Side-chain substitutions in a minibinder against a MmcQ/YjbR family protein

A tryptophan set in a loop is the most distinctive residue of the site considered here, on a MmcQ/YjbR family DNA-binding protein from Bacteroidota. The surrounding strands and loops mix aromatic and aliphatic side chains with basic ones. All structures and changes in binding described below are computed predictions, and none has been confirmed by measurement.

The target sequence is: MTIEDLQTLCHQLPGVTEDIKWDHHLCFNVGGKMFLITSPDEVPPTASFKATPEQFEQLIGQPGFAPASHLARYHWVHLDDVARLNPTRWAQLIRESYRLVVEKLPLKVRKQLGA

The starting design, a helical minibinder of 77 residues, is: SRRERRYKELFRKMMRKYMKKAGGKGALRKAARKARRKGISLEEAEEEMYDKMDVNLYMNIIMHASREAEAQLAAEQ

Co-folded model of the target and the binder:
Amino acid sequence: MTIEDLQTLCHQLPGVTEDIKWDHHLCFNVGGKMFLITSPDEVPPTASFKATPEQFEQLIGQPGFAPASHLARYHWVHLDDVARLNPTRWAQLIRESYRLVVEKLPLKVRKQLGA
Amino acid sequence: SRRERRYKELFRKMMRKYMKKAGGKGALRKAARKARRKGISLEEAEEEMYDKMDVNLYMNIIMHASREAEAQLAAEQ
Repeated sequence: MTIEDLQTLCHQLPGVTEDIKWDHHLCFNVGGKMFLITSPDEVPPTASFKATPEQFEQLIGQPGFAPASHLARYHWVHLDDVARLNPTRWAQLIRESYRLVVEKLPLKVRKQLGA
Repeated sequence: SRRERRYKELFRKMMRKYMKKAGGKGALRKAARKARRKGISLEEAEEEMYDKMDVNLYMNIIMHASREAEAQLAAEQ
């Protein structure tokens, strides 16, 4: 998986936008909230995403996964190489992070996404 | 280690700086008063404050604070 592949997966979801934050992070947003943060200029490229508490504990026990720096309290997970996962696995993680972020959005915003 | 301890000091200083820039001076004062009232450290009270923040605002402050703390640590070398 490449950063371009992640872009393709993310833009399949309703209401996704992307921007560059902090000079070097390609971020994917829904309703103005980030659900995937990538570091395309790192070698290899890395990414961080939101997980459930159960997924968080499960993932951080696996090679290449760690609590995202300063964001563990929100169950954000850091993957040290985006190429570790195949497209099916990435699609699952992206959809779950997106879902977790969307469920915290105001009802009006959620309805607009569902249309 | 001494480097890790120094980074944490710089990071906390930068967190307060960028929190103020984001309009959070009142929230920082509230955390300081809470620390005195409850007999907990300032750091503990600030962590409780961060736990209640909007995640996107917290992430933005974190990213700026960490970048500046790392730059300052490197400059001290």

Each trial mutates the best binder so far, called the parent, and is compared with it. The first parent is the starting design, which cannot be placed on the target with confidence.

Trial 1 introduces Ile62Leu/Arg67Met into the binder's fourth helix, where the original contacts are unknown. Computationally, this binder binds comparably to the parent. Reshaping one aliphatic side chain and removing a positive charge leaves its placement uncertain, and neither mutation is kept.

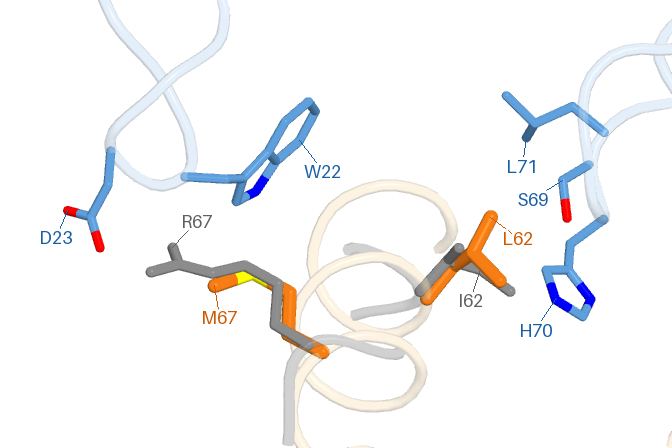
Ile62Leu/Arg67Met near target Trp22, His70 and Leu71, with old side chains in gray, new ones in orange and target residues in blue. Dashes in these pictures mark polar contacts in a single prediction; the discussion ignores those that don't recur across predictions.

Trial 2 makes Met63Glu in the same helix, replacing a methionine with no established partner. The predicted complex is likely no different in strength from the parent's. The acidic side chain brings no defined binding mode, and Met63 stays.

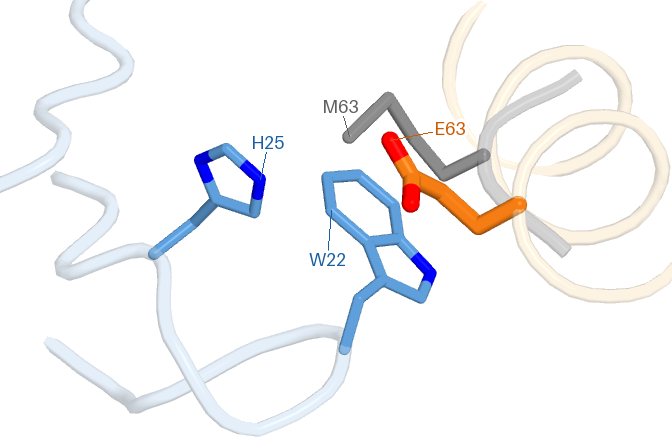
Met63Glu beside target Trp22 and His25.

Trial 3 combines Val55Ser/Asn60Tyr, at fourth-helix positions whose contacts are also unresolved. In the model, the pair renders the binder less sticky toward the target. With no reliable complex, the loss cannot be traced to either the small polar serine or the bulky tyrosine.

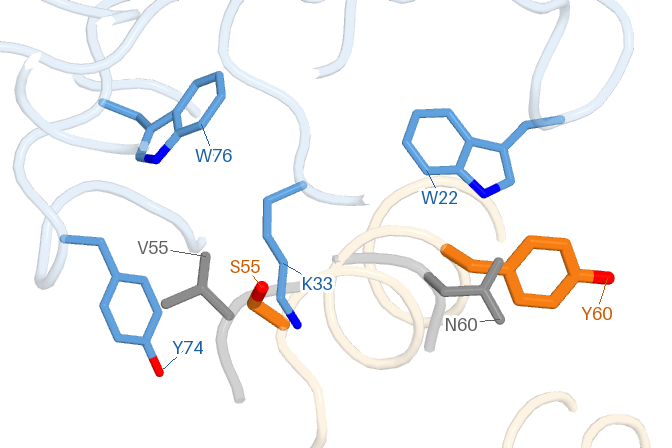
Val55Ser/Asn60Tyr with target Trp22, Lys33, Tyr74 and Trp76.

Trial 4 changes the same asparagine alone, through Asn60Phe. Computed binding compares unfavorably with the parent's. The placement remains unsettled, but both variants with a ring at position 60 lose ground, suggesting that aromatic bulk is unwelcome there.

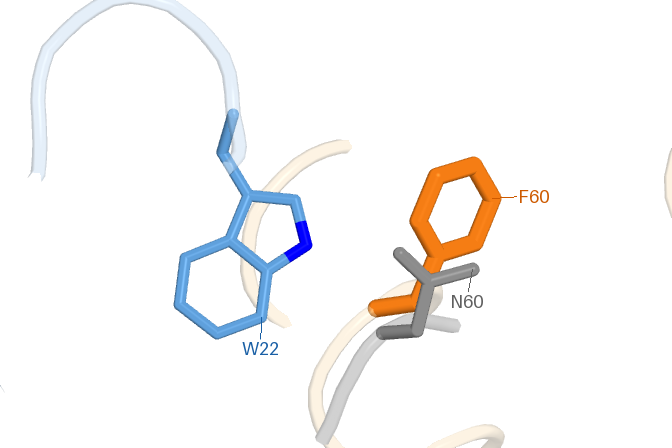
Asn60Phe beside target Trp22.

Trial 5 applies Asp54Leu/Asn56Tyr to the binder's fourth helix and the loop preceding it, where neither old residue has assignable contacts. The modelled complex is likely looser than the parent's. Both positions trade small polar groups for larger, more hydrophobic ones, but no dependable structure shows which change matters.

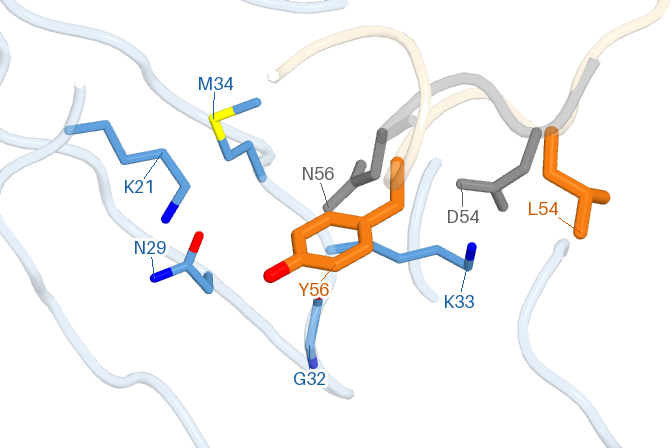
Asp54Leu/Asn56Tyr with target Lys21, Gly32, Lys33 and Met34.

Trial 6 replaces only the loop aspartate, with Asp54Val. This is predicted to make the binder less sticky, and its position on the target is still unclear. Since both hydrophobic replacements accompany a loss, the charge or polarity of Asp54 may be useful.

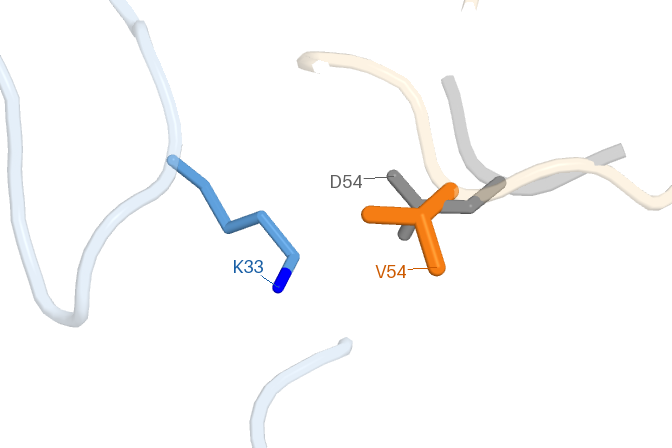
Asp54Val beside target Lys33.

Trial 7 makes Val55Thr/Asn60Asp, still in the starting design with its undefined contacts. Computationally, this binder binds more favorably than the parent and takes its place. A credible complex now emerges, in which Asp60 hydrogen-bonds to target Trp22 while Thr55 has no consistent partner. A carboxylate is a good acceptor for the indole NH, which may explain the gain, although neither mutation is tested alone.

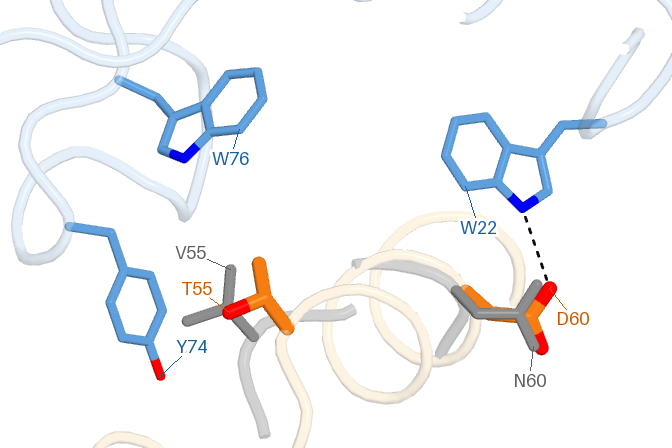
Val55Thr/Asn60Asp with target Trp22, Tyr74 and Trp76.

Trial 8 introduces Asn56Asp/Met59Trp. In the parent, Asn56 hydrogen-bonds to the target backbone at Gly32 and Met34 and rests against Lys33 and Met34, while Met59 lies among target Trp22, Met34, Leu71 and Trp76. The predicted complex is likely tighter, and this design becomes the parent. Asp56 keeps the asparagine's contacts except the bond to Gly32. Trp59 keeps the methionine's partners and also reaches target Ile37, Ser48 and Ala68. Elsewhere, binder Tyr7 and Arg67 lose hydrogen bonds to target His70 and the Trp22 backbone, respectively. A better-filled hydrophobic pocket, a negative charge near target Lys33, or both may outweigh those losses.

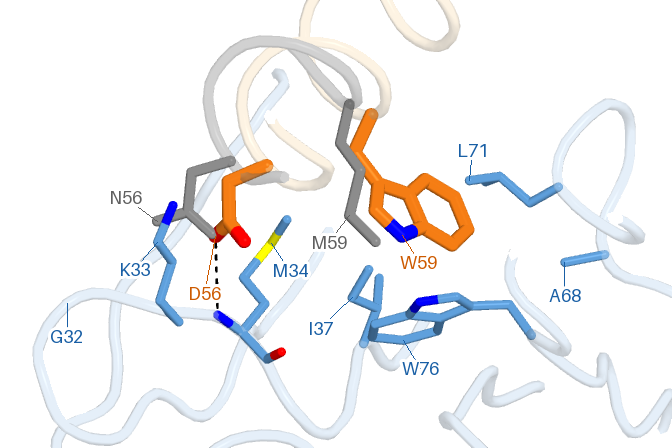
Asn56Asp/Met59Trp among target Lys33, Met34, Ile37, Ala68, Leu71 and Trp76.

Trial 9 makes Asp56Leu, replacing the residue that lies against target Lys33 and bonds to the Met34 backbone. In the model, the binder becomes far less sticky. It can no longer be placed reliably, perhaps because leucine offers no polar group to a stretch of exposed backbone and lysine.

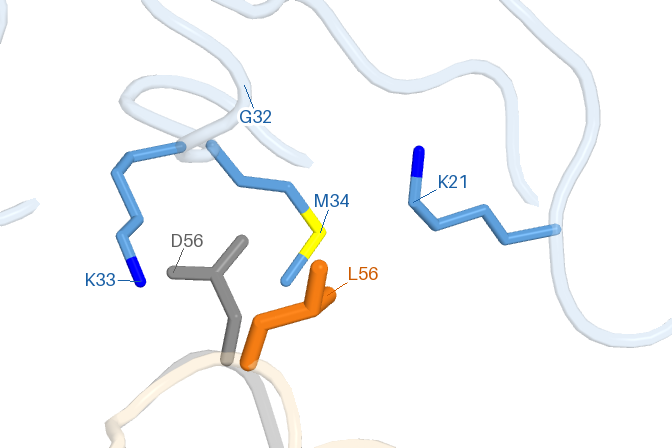
Asp56Leu with target Lys21, Gly32, Lys33 and Met34.

Trial 10 makes Met63Phe, where the methionine touches target Trp22 and His25. The binder is computed to bind less favorably than the parent. Phenylalanine meets the same partners, while target Arg73 gains packing and a backbone hydrogen bond from binder Glu47 and loses its bond to binder Tyr58. The rigid ring may fit less comfortably than flexible methionine, but the contacts give no clear explanation.

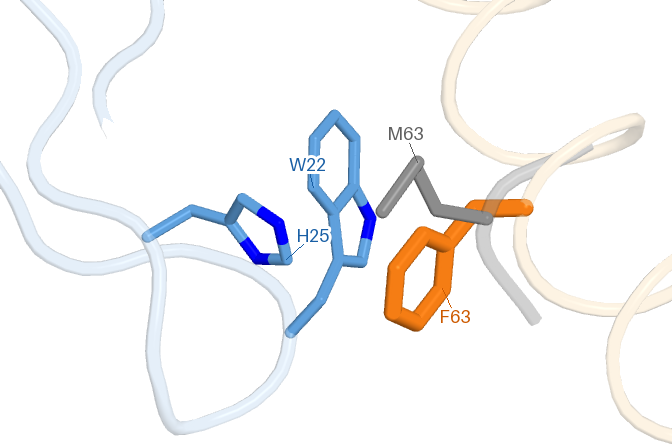
Met63Phe beside target Trp22 and His25.

Trial 11, Glu47Asp, shortens a residue in the binder's third helix that forms a salt bridge with target Arg73. The modelled complex is likely about as tight as the parent's. Aspartate makes no lasting contact, so this bridge seems to contribute little. The parent keeps Glu47.

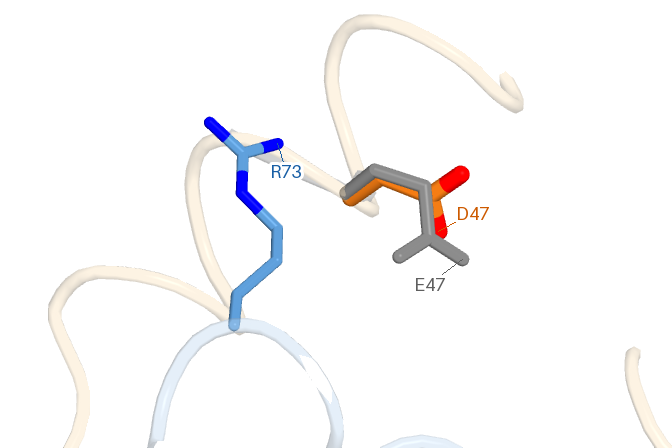
Glu47Asp beside target Arg73.

Trial 12 combines Trp59Phe/Asp60Glu, altering the binder's pocket-filling residue and its hydrogen-bond partner for target Trp22. Together they are predicted to render the binder far less sticky. No well-defined complex remains. A smaller ring and a longer acid might each disturb the fit, and this trial alone cannot separate them.

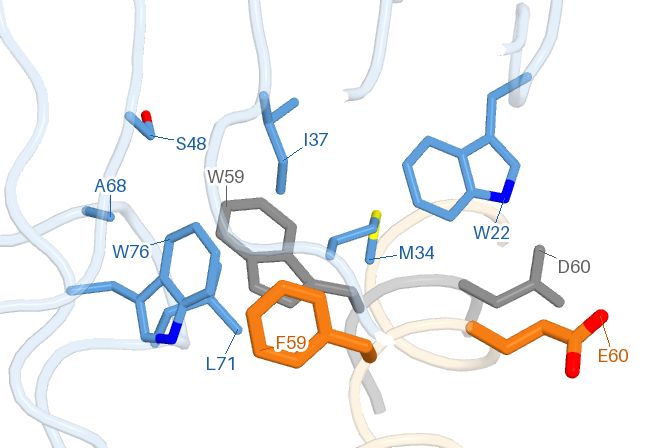
Trp59Phe/Asp60Glu among target Trp22, Met34, Ile37, Leu71 and Trp76.

Trial 13 makes Lys52Arg in the third helix, where the lysine only grazes target Tyr74. Computationally, binding is comparable to the parent's, and the mutation is not retained. Arginine is just as marginal a contact, although binder His64 now meets target Trp22. Exchanging basic residues at the rim apparently matters little.

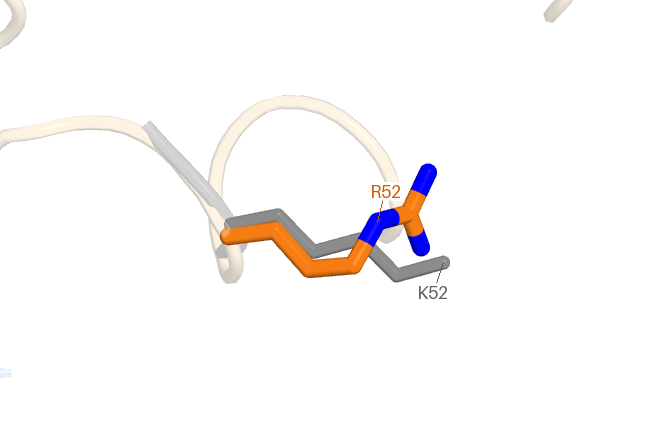
Lys52Arg, with no target residue near enough to be drawn.

Trial 14 makes Asp56Gln, replacing the aspartate seated against target Lys33 and Met34. The predicted complex is likely looser than the parent's. Glutamine still touches Met34 but loses the backbone hydrogen bond and the Lys33 contact, and binder Trp59 parts from target Ser48 and Ala68. Polarity alone seems insufficient here, and the shorter reach of aspartate or asparagine probably matters.

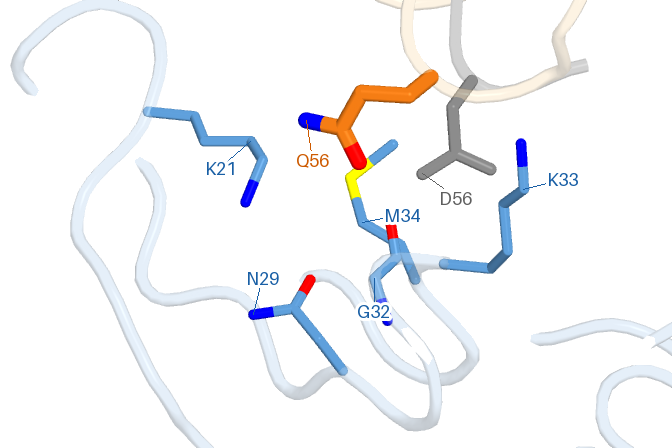
Asp56Gln with target Lys21, Gly32, Lys33 and Met34.

Trial 15 makes Trp59Phe alone, replacing the indole in the target's hydrophobic pocket. The model has this binder less sticky than the parent. Phenylalanine keeps target Met34, Ile37, Leu71 and Trp76 and adds Tyr74, but loses Trp22, Ser48 and Ala68. The hydrogen bonds from binder Tyr7 and Arg67 return without making up the difference, suggesting that the larger ring is worth more. The loss is milder than in trial 12, which implies that Asp60Glu does additional harm there.

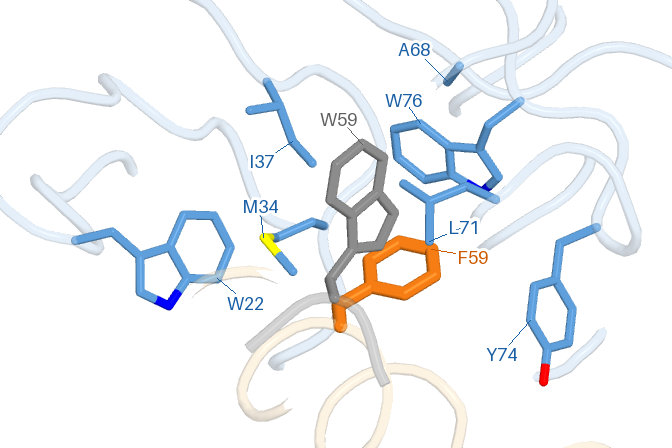
Trp59Phe among target Trp22, Met34, Ile37, Leu71, Tyr74 and Trp76.

Trial 16 makes Ile62Ala, where the isoleucine presses against His70 and Leu71 in a target loop. Computationally, this binder binds far more favorably than the parent and succeeds it. Alanine touches only His70, and nearby contacts rearrange. Binder Tyr50 now meets target Arg73, and binder Tyr58 lies against target His70, giving up its bond to that residue's backbone and its contact with Leu71. Binder Trp59 gains target Lys21 and loses Ser48. Removing bulk probably lets the helix settle against the loop, consistent with the lack of gain from similarly sized leucine in trial 1, albeit in a different background.

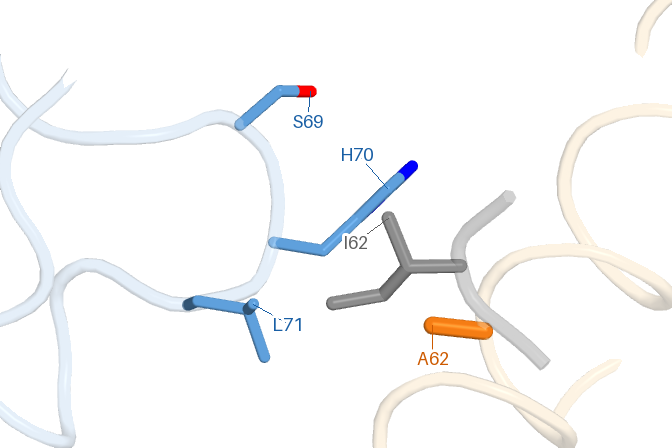
Ile62Ala beside target Ser69, His70 and Leu71.

Trial 17 introduces Asp56Trp/Arg67Leu. In this parent, Asp56 forms a salt bridge with target Lys21 alongside its Lys33 and Met34 contacts, and Arg67 lies against target Trp22. The modelled complex is likely looser. Trp56 touches target Lys21 and Trp22 but has neither the salt bridge nor the backbone bond, and Leu67 scarcely reaches Trp22. Binder Thr55 and Met63 pick up target Leu71 and His70, respectively, while binder Phe11 loses His70 and Trp59 loses Trp22. A cost from removing Asp56 would fit the earlier trials, though Arg67Leu may contribute.

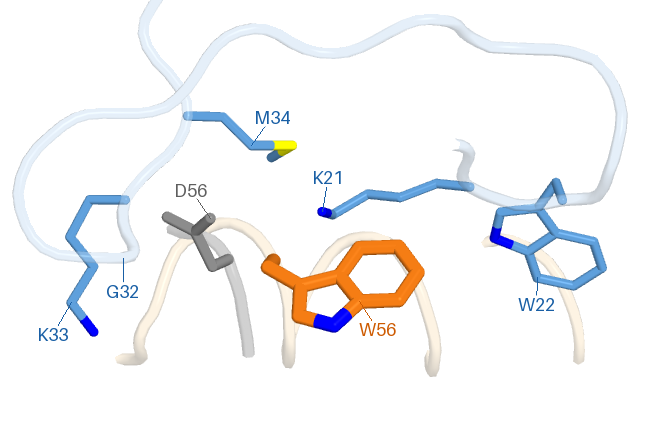
Asp56Trp with target Lys21, Trp22, Lys33 and Met34.

Trial 18 makes His64Met/Ser66Tyr in the fourth helix, where the histidine rests on target Trp22 and the serine just brushes target His70. The pair is predicted to leave the binder far less sticky. Neither new side chain holds a contact with the target. Binder Tyr7 regains its bond to target His70, and binder Tyr58 returns to the His70 backbone and Leu71. Meanwhile, binder Tyr50 and Tyr58 lose target Arg73, and Trp59 loses target Lys21. This reverses much of the rearrangement seen with Ala62, perhaps because bulk again crowds the loop, but the two mutations cannot be separated.

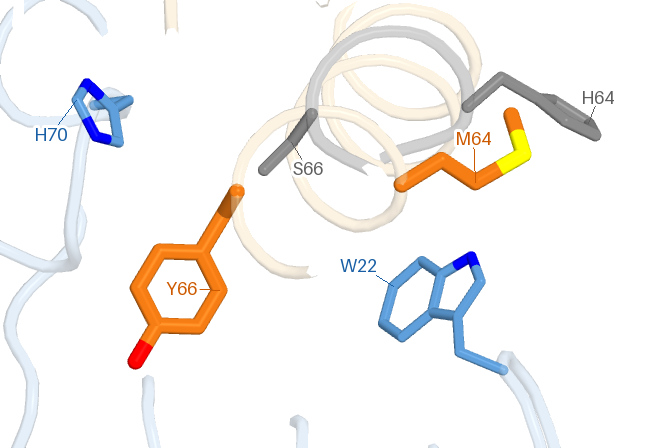
His64Met/Ser66Tyr with target Trp22 and His70.

The best design overall comes from trial 16 and carries Val55Thr/Asn56Asp/Met59Trp/Asn60Asp/Ile62Ala. It has a confidently modelled interface and is predicted to bind far better than the starting design.

Its sequence is: SRRERRYKELFRKMMRKYMKKAGGKGALRKAARKARRKGISLEEAEEEMYDKMDTDLYWDIAMHASREAEAQLAAEQ

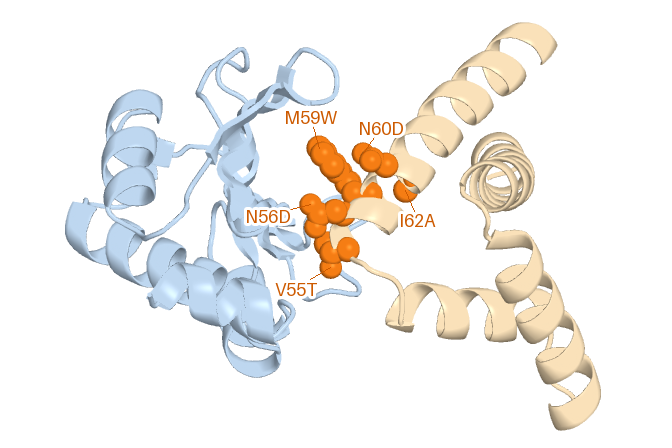
The whole final complex, with the target in pale blue, the binder in pale orange and side chains that differ from the start as orange spheres.

Against this target, the predictions favor an interface carried mainly by the binder's fourth helix, with the clearest preferences at positions 56, 59 and 62. Position 59 suits tryptophan, which spans the pocket lined by target Trp22, Met34, Ile37 and Leu71 and extends to Lys21, His25 and Cys27. Position 56 suits aspartate, a short acid that bonds to the target's Met34 backbone and pairs with Lys21. Position 62 suits a side chain as small as alanine, facing target His70. Thr55 and Asp60 are supported as a pair. In the final complex Thr55 lies against target Tyr74 and Trp76, whereas the earlier bond from Asp60 to target Trp22 is not among the established contacts, leaving its role less certain.

Around this core, binder Met63, His64 and Arg67 cover target Trp22, while binder Phe11, Tyr50 and Tyr58 line the target loop from His70 to Tyr74. Acidic binder residues meet the basic rim, Asp54 pairing with target Lys33, and Glu47 and Asp51 with target Arg73. Conservative changes at binder positions 47 and 52 make little predicted difference. The predictions disfavor hydrophobic residues at 54, longer or nonpolar ones at 56, a smaller ring at 59, aromatics and probably glutamate at 60, phenylalanine at 63, and methionine at 64 combined with tyrosine at 66. They favor a large ring in the pocket, a short acid beside the target's backbone and lysines, and little bulk where the helix meets the His70 loop.